Mutating a minibinder against the FDX-ACB domain of phenylalanine--tRNA ligase

Our target was the FDX-ACB domain of the phenylalanine--tRNA ligase beta subunit from Shouchella clausii.

Target sequence: PRYPAITRDMALVVSKETTAAELMAIIREAGGELLETVSIFDVYEGEHMESGKKSIAFSLTYRHAERTLTDEEASLAHEGIVAEVQKQTGAVLR

Starting design: SWATFIDQILDASSDIMKEEGYDDFRLPVDTDDGVIQVTFYEIDDDDPDELEEVAVFIAEYEEGADYAILYDEDGNEYVVELDN

Here is the predicted structure of the unmutated complex.
């Protein structure tokens, strides 16, 4: 049987030089087995951003192969990914 | 790779929009089955909730390709050089 997925969004303010590929690689490595997918769904570059910055938003889907995830488990996995992205890139949550 | 392709399409489409005179925009991205669609909305400097769709670009990922074709709503084609 297939168990339900839990989806969380992560919106980041990063340097314009930071690529989606770099961010997705970090996210996938940090997400481990619970992270099923990561998809970009929004980008903002404009005058209302701090100079040299852009915003990129990702949708992260979590699933356990053998049981239903709890909200707490998904939140812990998500928080760990956010922390690792911030550590490696200096990204700021939006 | 797919992620690198996304970056290249974002860069190419944004460059086209900047050449058209747009410099403040928000772009929802949709990815499915190796296809990326980017929709550009112009943001009013005084009212960020006022959005107007100004372009849509679509491209299809082909692993190992040196070039991709970016299509707009009017049927224009833009050649994008890929970094493999």

Every structure and every statement about binding here comes from computation, not from experiment.

We began with L27W, which the model suggested left affinity for the target lower than before. L27, in the binder's first strand, had rested against the target's V43 and hydrogen-bonded to it, backbone to backbone. With tryptophan, the binder could not be placed reliably. The large indole ring may have been too bulky to let the strands pair, and we kept the starting design.

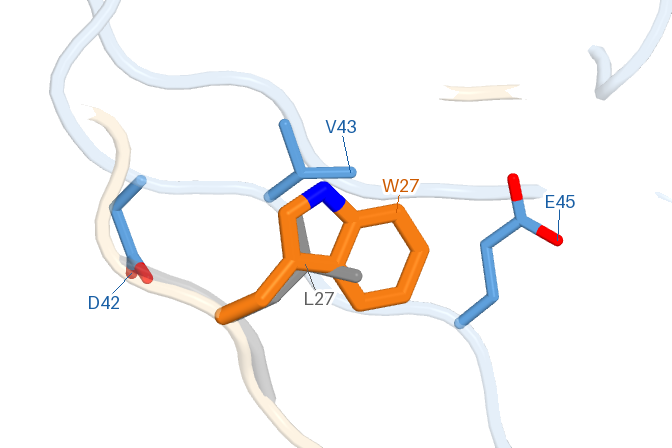
L27W is shown near the target's D42, V43 and E45, with the old side chain gray, the new one orange and target residues blue. Only one of the repeated predictions is pictured each time, with dashes for its possible hydrogen bonds; a bond that most other predictions lack is treated as absent in the text.

With Q8D, the predicted association with the target seemed to improve. Position 8 lay in the binder's first helix, and neither glutamine nor aspartate made lasting contact with the target, so the contacts did not explain the gain. This variant became the best design so far, and Q8D was carried forward.

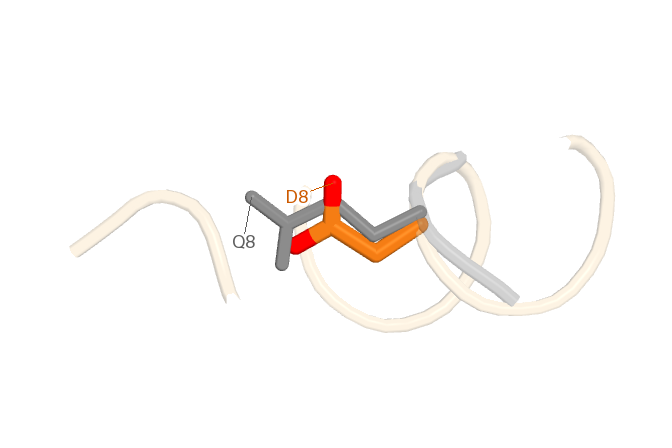
Q8D is shown with no target residue close enough to be drawn.

Modeling suggested that, upon F25I, the binder lost much of its affinity. F25, in the loop before the first strand, had made a backbone hydrogen bond with the target's E45. Isoleucine only grazed the target's Y44, E45 and G46, and the binder's L10 also came away from the target's V43. Since isoleucine offers the same backbone groups, the aromatic ring had perhaps been holding the loop in position.

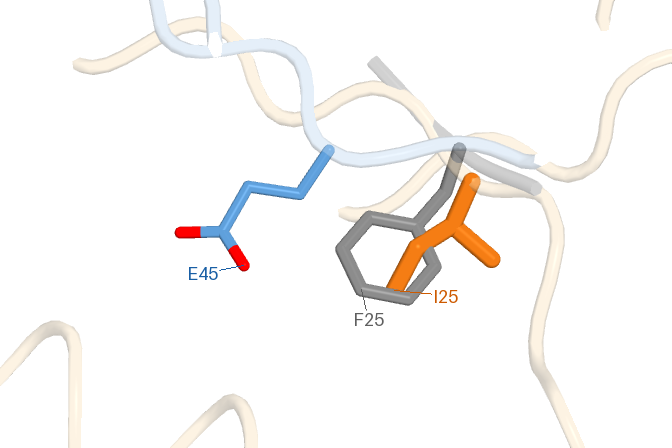
F25I is shown beside the target's E45.

Y71K did not appreciably alter predicted binding. It exchanged an aromatic ring for a positive charge in the binder's fourth strand, where neither residue engaged the target consistently. With nothing gained, the Q8D variant remained the best design so far.

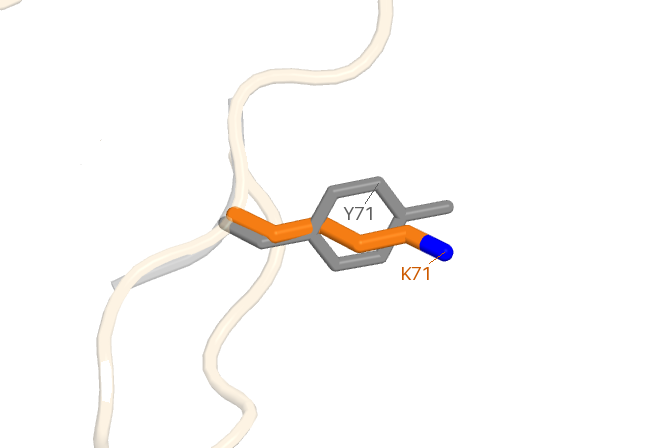
Y71K is shown with no target residue within drawing range.

For L10Y, the model put affinity far below that of the best design so far. L10 reached from the binder's first helix to the target's V43, one nonpolar side chain meeting another. Tyrosine left the complex without a dependable arrangement, possibly because its long, rigid ring and polar hydroxyl suited that space poorly.

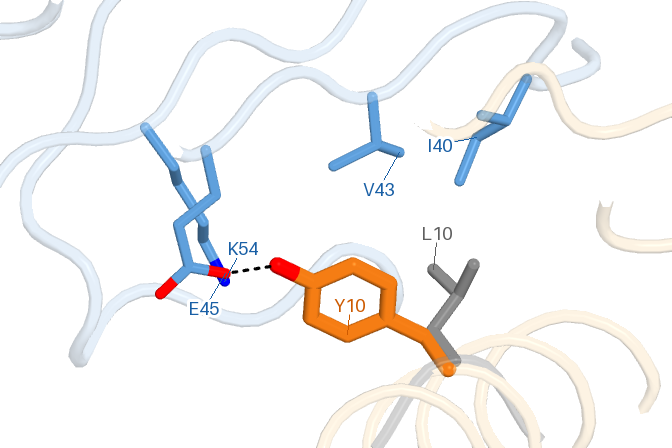
L10Y is shown with the target's I40, V43, E45 and K54.

With T31Q, the modeled association seemed to deteriorate. T31, in the binder's first strand, had no regular partner on the target, whereas the longer glutamine formed a hydrogen bond to the backbone of the target's I40. At the same time, the binder's I6 stopped packing against that very residue. The new polar contact apparently did not repay the lost hydrophobic one, a reminder to look beyond the mutated residue.

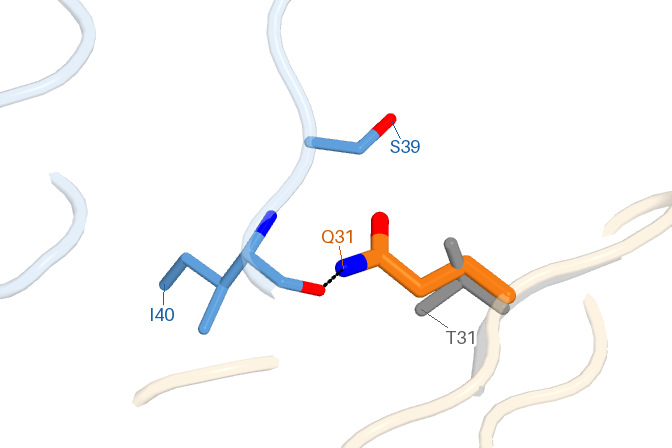
T31Q is shown next to the target's S39 and I40.

Upon R26Q, the binder roughly retained its predicted affinity. R26, in the first strand, had lain against the target's D42 and formed a salt bridge with it. Glutamine gave up the charge, but it hydrogen-bonded to D42 and nestled against both D42 and the target's Y44. Those contacts plausibly made up for the salt bridge. The variant offered no advantage, and arginine stayed.

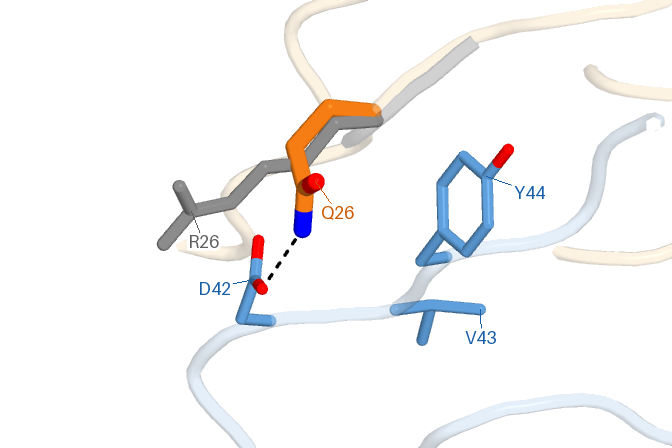
R26Q is shown with the target's D42, V43 and Y44.

I58T left computed binding essentially unchanged. It put a smaller, more polar side chain into the binder's third strand, at a position that had no persistent contact with the target before or after. We did not carry it forward.

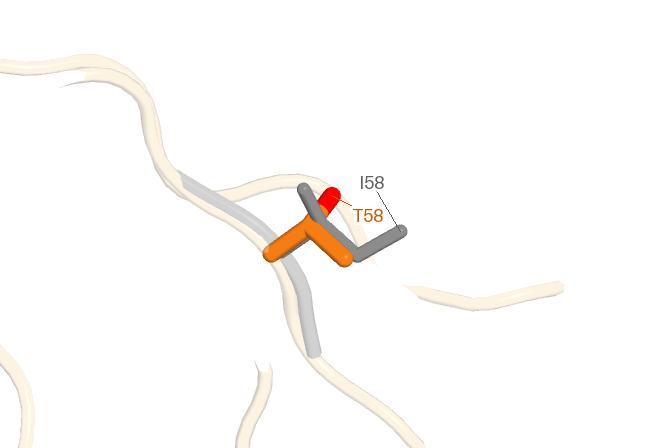
I58T is shown with no target residue near enough to appear.

The model suggested that L82N left affinity much lower than before. L82 sat in a loop near the binder's C-terminus, with no stable hold on the target, yet asparagine there left the binding mode uncertain. The contacts could not account for this. One possibility is that the leucine supported the binder's own fold in a way that a polar amide could not.

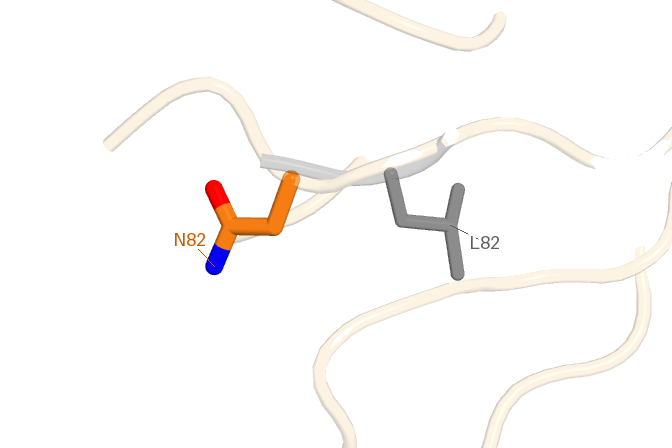
L82N is shown with no target residue in drawing distance.

With D7N, the predicted association seemed to deteriorate sharply. D7, in the binder's first helix, had fitted against the target's T19 and A20 and hydrogen-bonded to the backbone of A20 and A21, where a target helix begins. The exposed backbone NH groups at the start of a helix are natural partners for a carboxylate. Asparagine has nearly the same shape but no charge, and it yielded no trustworthy complex, suggesting that the charge mattered.

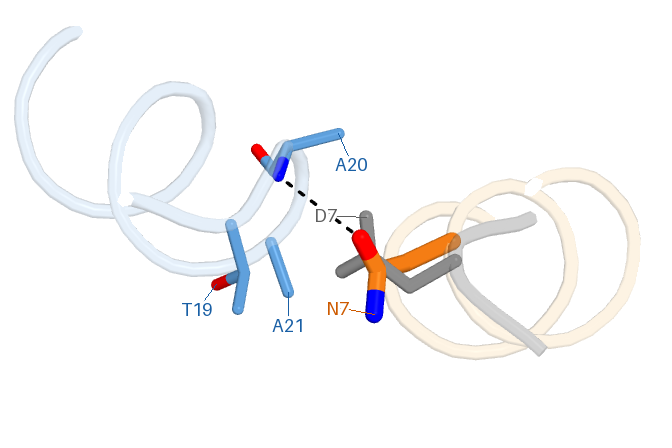
D7N is shown facing the target's T19, A20 and A21.

Upon D7E, modeling likewise indicated a large loss of affinity. Glutamate kept the charge but added a methylene group, and in place of aspartate's hydrogen bonds to the target's A20 and A21 we again had no well-defined complex. Together, these variants suggested that the site needed both a negative charge and aspartate's short reach.

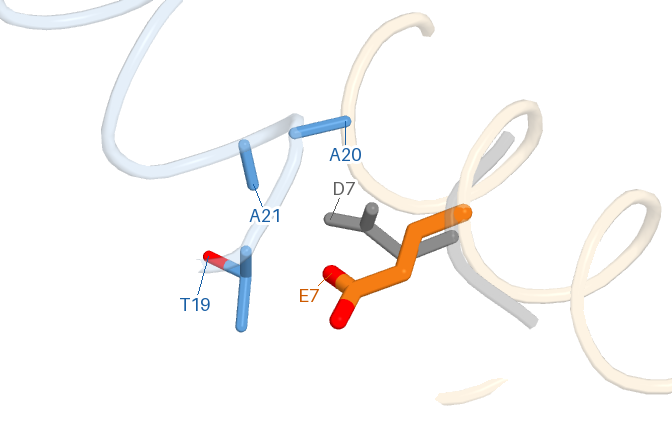
D7E is shown alongside the target's T19, A20 and A21.

L10K greatly reduced predicted binding. Where the binder's leucine had met the target's V43, lysine found no lasting partner, and the whole binder settled differently on the target. A charged amine is costly to bury in nonpolar surroundings, so lysine, like tyrosine, may have been a poor substitute for a compact hydrocarbon side chain.

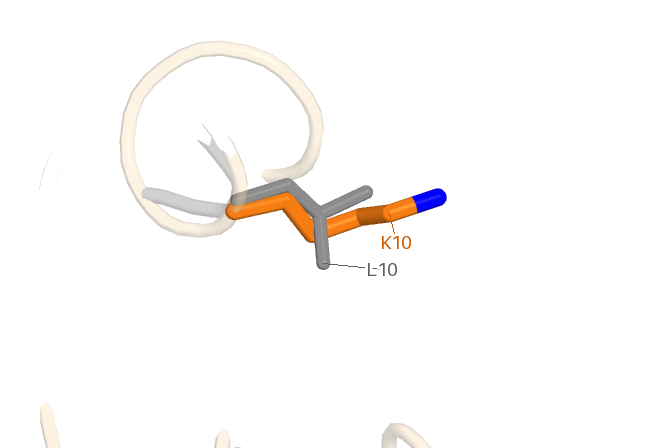
L10K is shown with the old binder laid onto the new pose and no target residue close enough to be drawn.

For A3L, the model again placed affinity far below that of the best design so far. A3, near the start of the binder's first helix, had touched the target's A21. Leucine kept that contact and added the target's M24, but elsewhere the binder's K18 came close to the target's K16, another positive charge. The larger side chain may have nudged the helix into a less favorable position. More packing did not mean a better prediction.

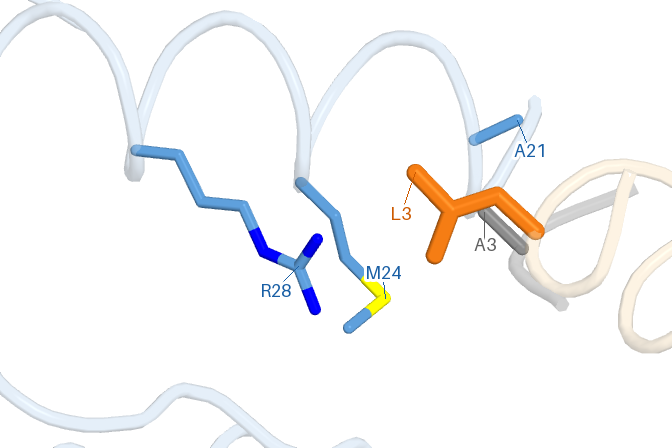
A3L is shown with the target's A21, M24 and R28.

With I43V, the modeled association seemed to hold. The binder's I43, in its second strand, had leaned on the target's Y44, while the shorter valine only brushed Y44 and H48. The salt bridge between the binder's K18 and the target's E45 disappeared too. Neither interaction appeared essential, but nothing was gained, so we kept isoleucine.

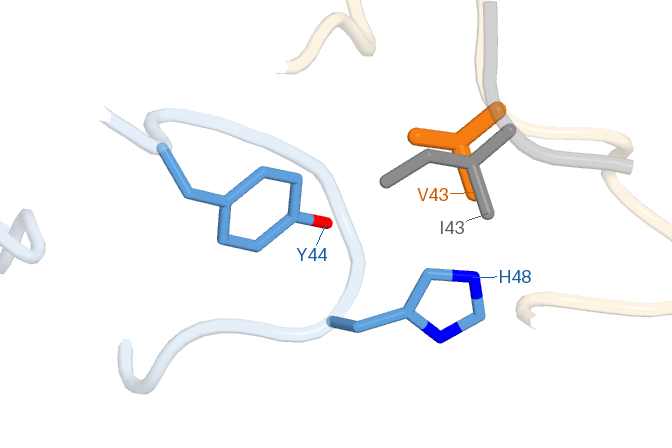
The binder's I43V mutation is shown near the target's Y44 and H48.

Upon L10H, the binder was predicted to lose a great deal of affinity. Leucine's contact with the target's V43 gave way to a complex that could not be modeled with confidence. Histidine, tyrosine and lysine all brought polar groups and a different shape to position 10, and either feature could have disturbed the interface or the packing of the binder's helix.

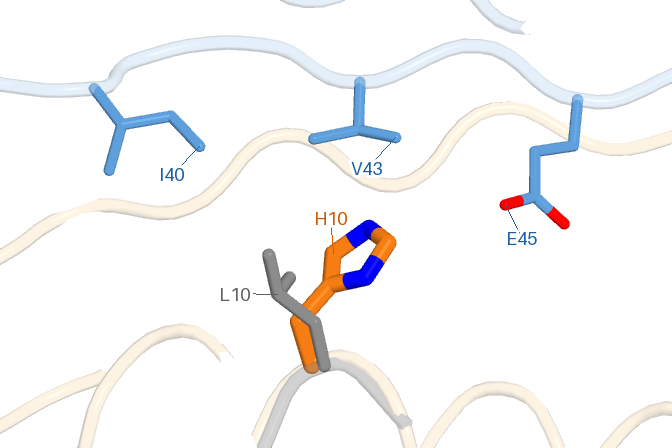
L10H is shown with the variant laid onto the earlier design's pose, near the target's I40, V43 and E45.

D24R reduced predicted binding. In the best design so far, the binder's loop residue D24 hydrogen-bonded to the target's Y44 and H48 and to the backbone of E47, and fitted against G46 and E47. It also sat near the negative side chain of E47, so reversing its charge might have looked attractive. Arginine, however, only packed against and hydrogen-bonded to H48. Losing the wider network probably outweighed any relief of repulsion.

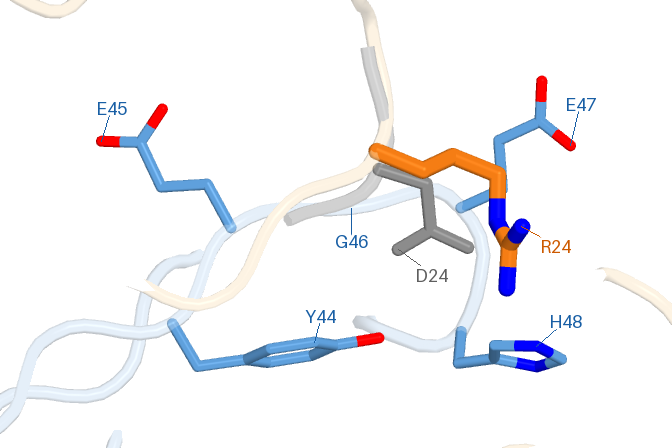
D24R is shown with the target's Y44, E45, G46, E47 and H48.

The model suggested that I6S left affinity far lower than before. I6 extended from the binder's first helix to the target's I40, and with serine no convincing placement emerged. A small polar side chain presumably could not fill that hydrophobic space. This agreed with T31Q, where a weaker prediction had accompanied the loss of the same contact.

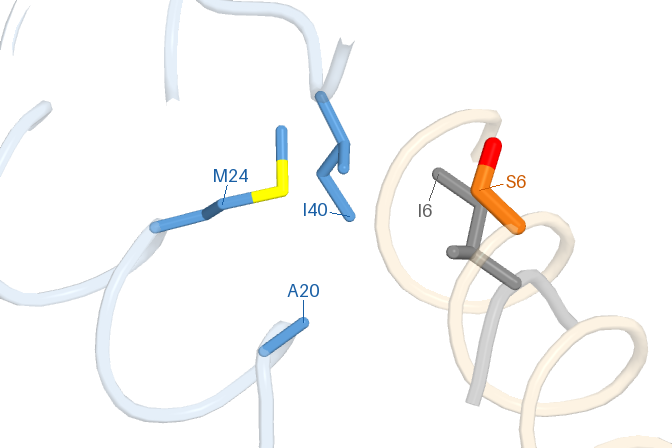
I6S is shown with the target's A20, M24 and I40.

With P28G, the predicted association seemed to improve greatly. P28 lay in the binder's first strand, between L27 and V29, which both paired with the target's backbone. Proline had only skimmed the target's F41 and D42, and glycine merely skimmed F41. Elsewhere, the binder's R26 gained packing against the target's Y44 and approached the like-charged R94, while the binder's L10 and K18 lost their respective contacts with the target's V43 and E45.

These shifts did not readily explain so large a gain. Proline restricts the backbone and lacks an amide hydrogen, so glycine may have let the strand settle more comfortably against the target. The result also hinted that L10 had mattered for more than touching V43. This variant became the best design so far.

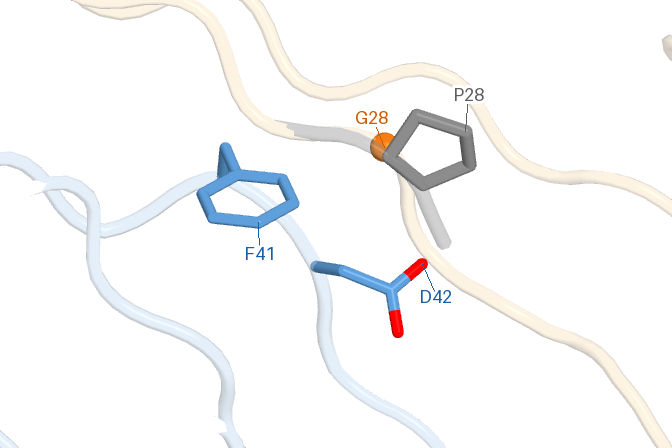
P28G is shown beside the target's F41 and D42.

The best design overall thus combined Q8D+P28G. It was predicted to bind far better than the starting design, and its interface was modeled with confidence.

Final design: SWATFIDDILDASSDIMKEEGYDDFRLGVDTDDGVIQVTFYEIDDDDPDELEEVAVFIAEYEEGADYAILYDEDGNEYVVELDN

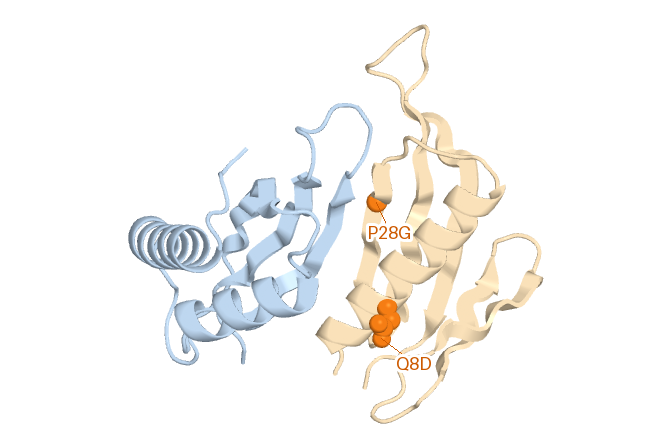
The whole final complex is shown with the target pale blue, the binder pale orange and the side chains that differ from the start as orange spheres.

So what did this target want from a binder? The predictions favored a strand paired with its own, with the binder's L27 and V29 hydrogen-bonding to the backbone of the target's V43 and F41 and adding nonpolar packing. Leucine was preferred to tryptophan at binder position 27, and glycine to proline at 28. Position 26 accepted either arginine or glutamine opposite the target's D42.

In the binder's first helix, the predictions favored a small alanine at position 3 against the target's A21, a hydrophobic isoleucine at 6 against M24 and I40, and specifically aspartate at 7 for the backbone of A20 and A21. In the binder's loop, they favored aspartate at 24, reaching the target's Y44 and the backbone of E47, followed by phenylalanine at 25. Aspartate at binder position 8 helped without any steady contact.

The predictions argued against extra bulk at binder positions 3 and 27, serine at 6, a change of length or charge at 7, arginine at 24, and a new hydrogen bond at 31 that came at the cost of hydrophobic packing. They also argued against polar replacements for the binder's L10 and L82, even though neither leucine had a steady contact with the target in the final model.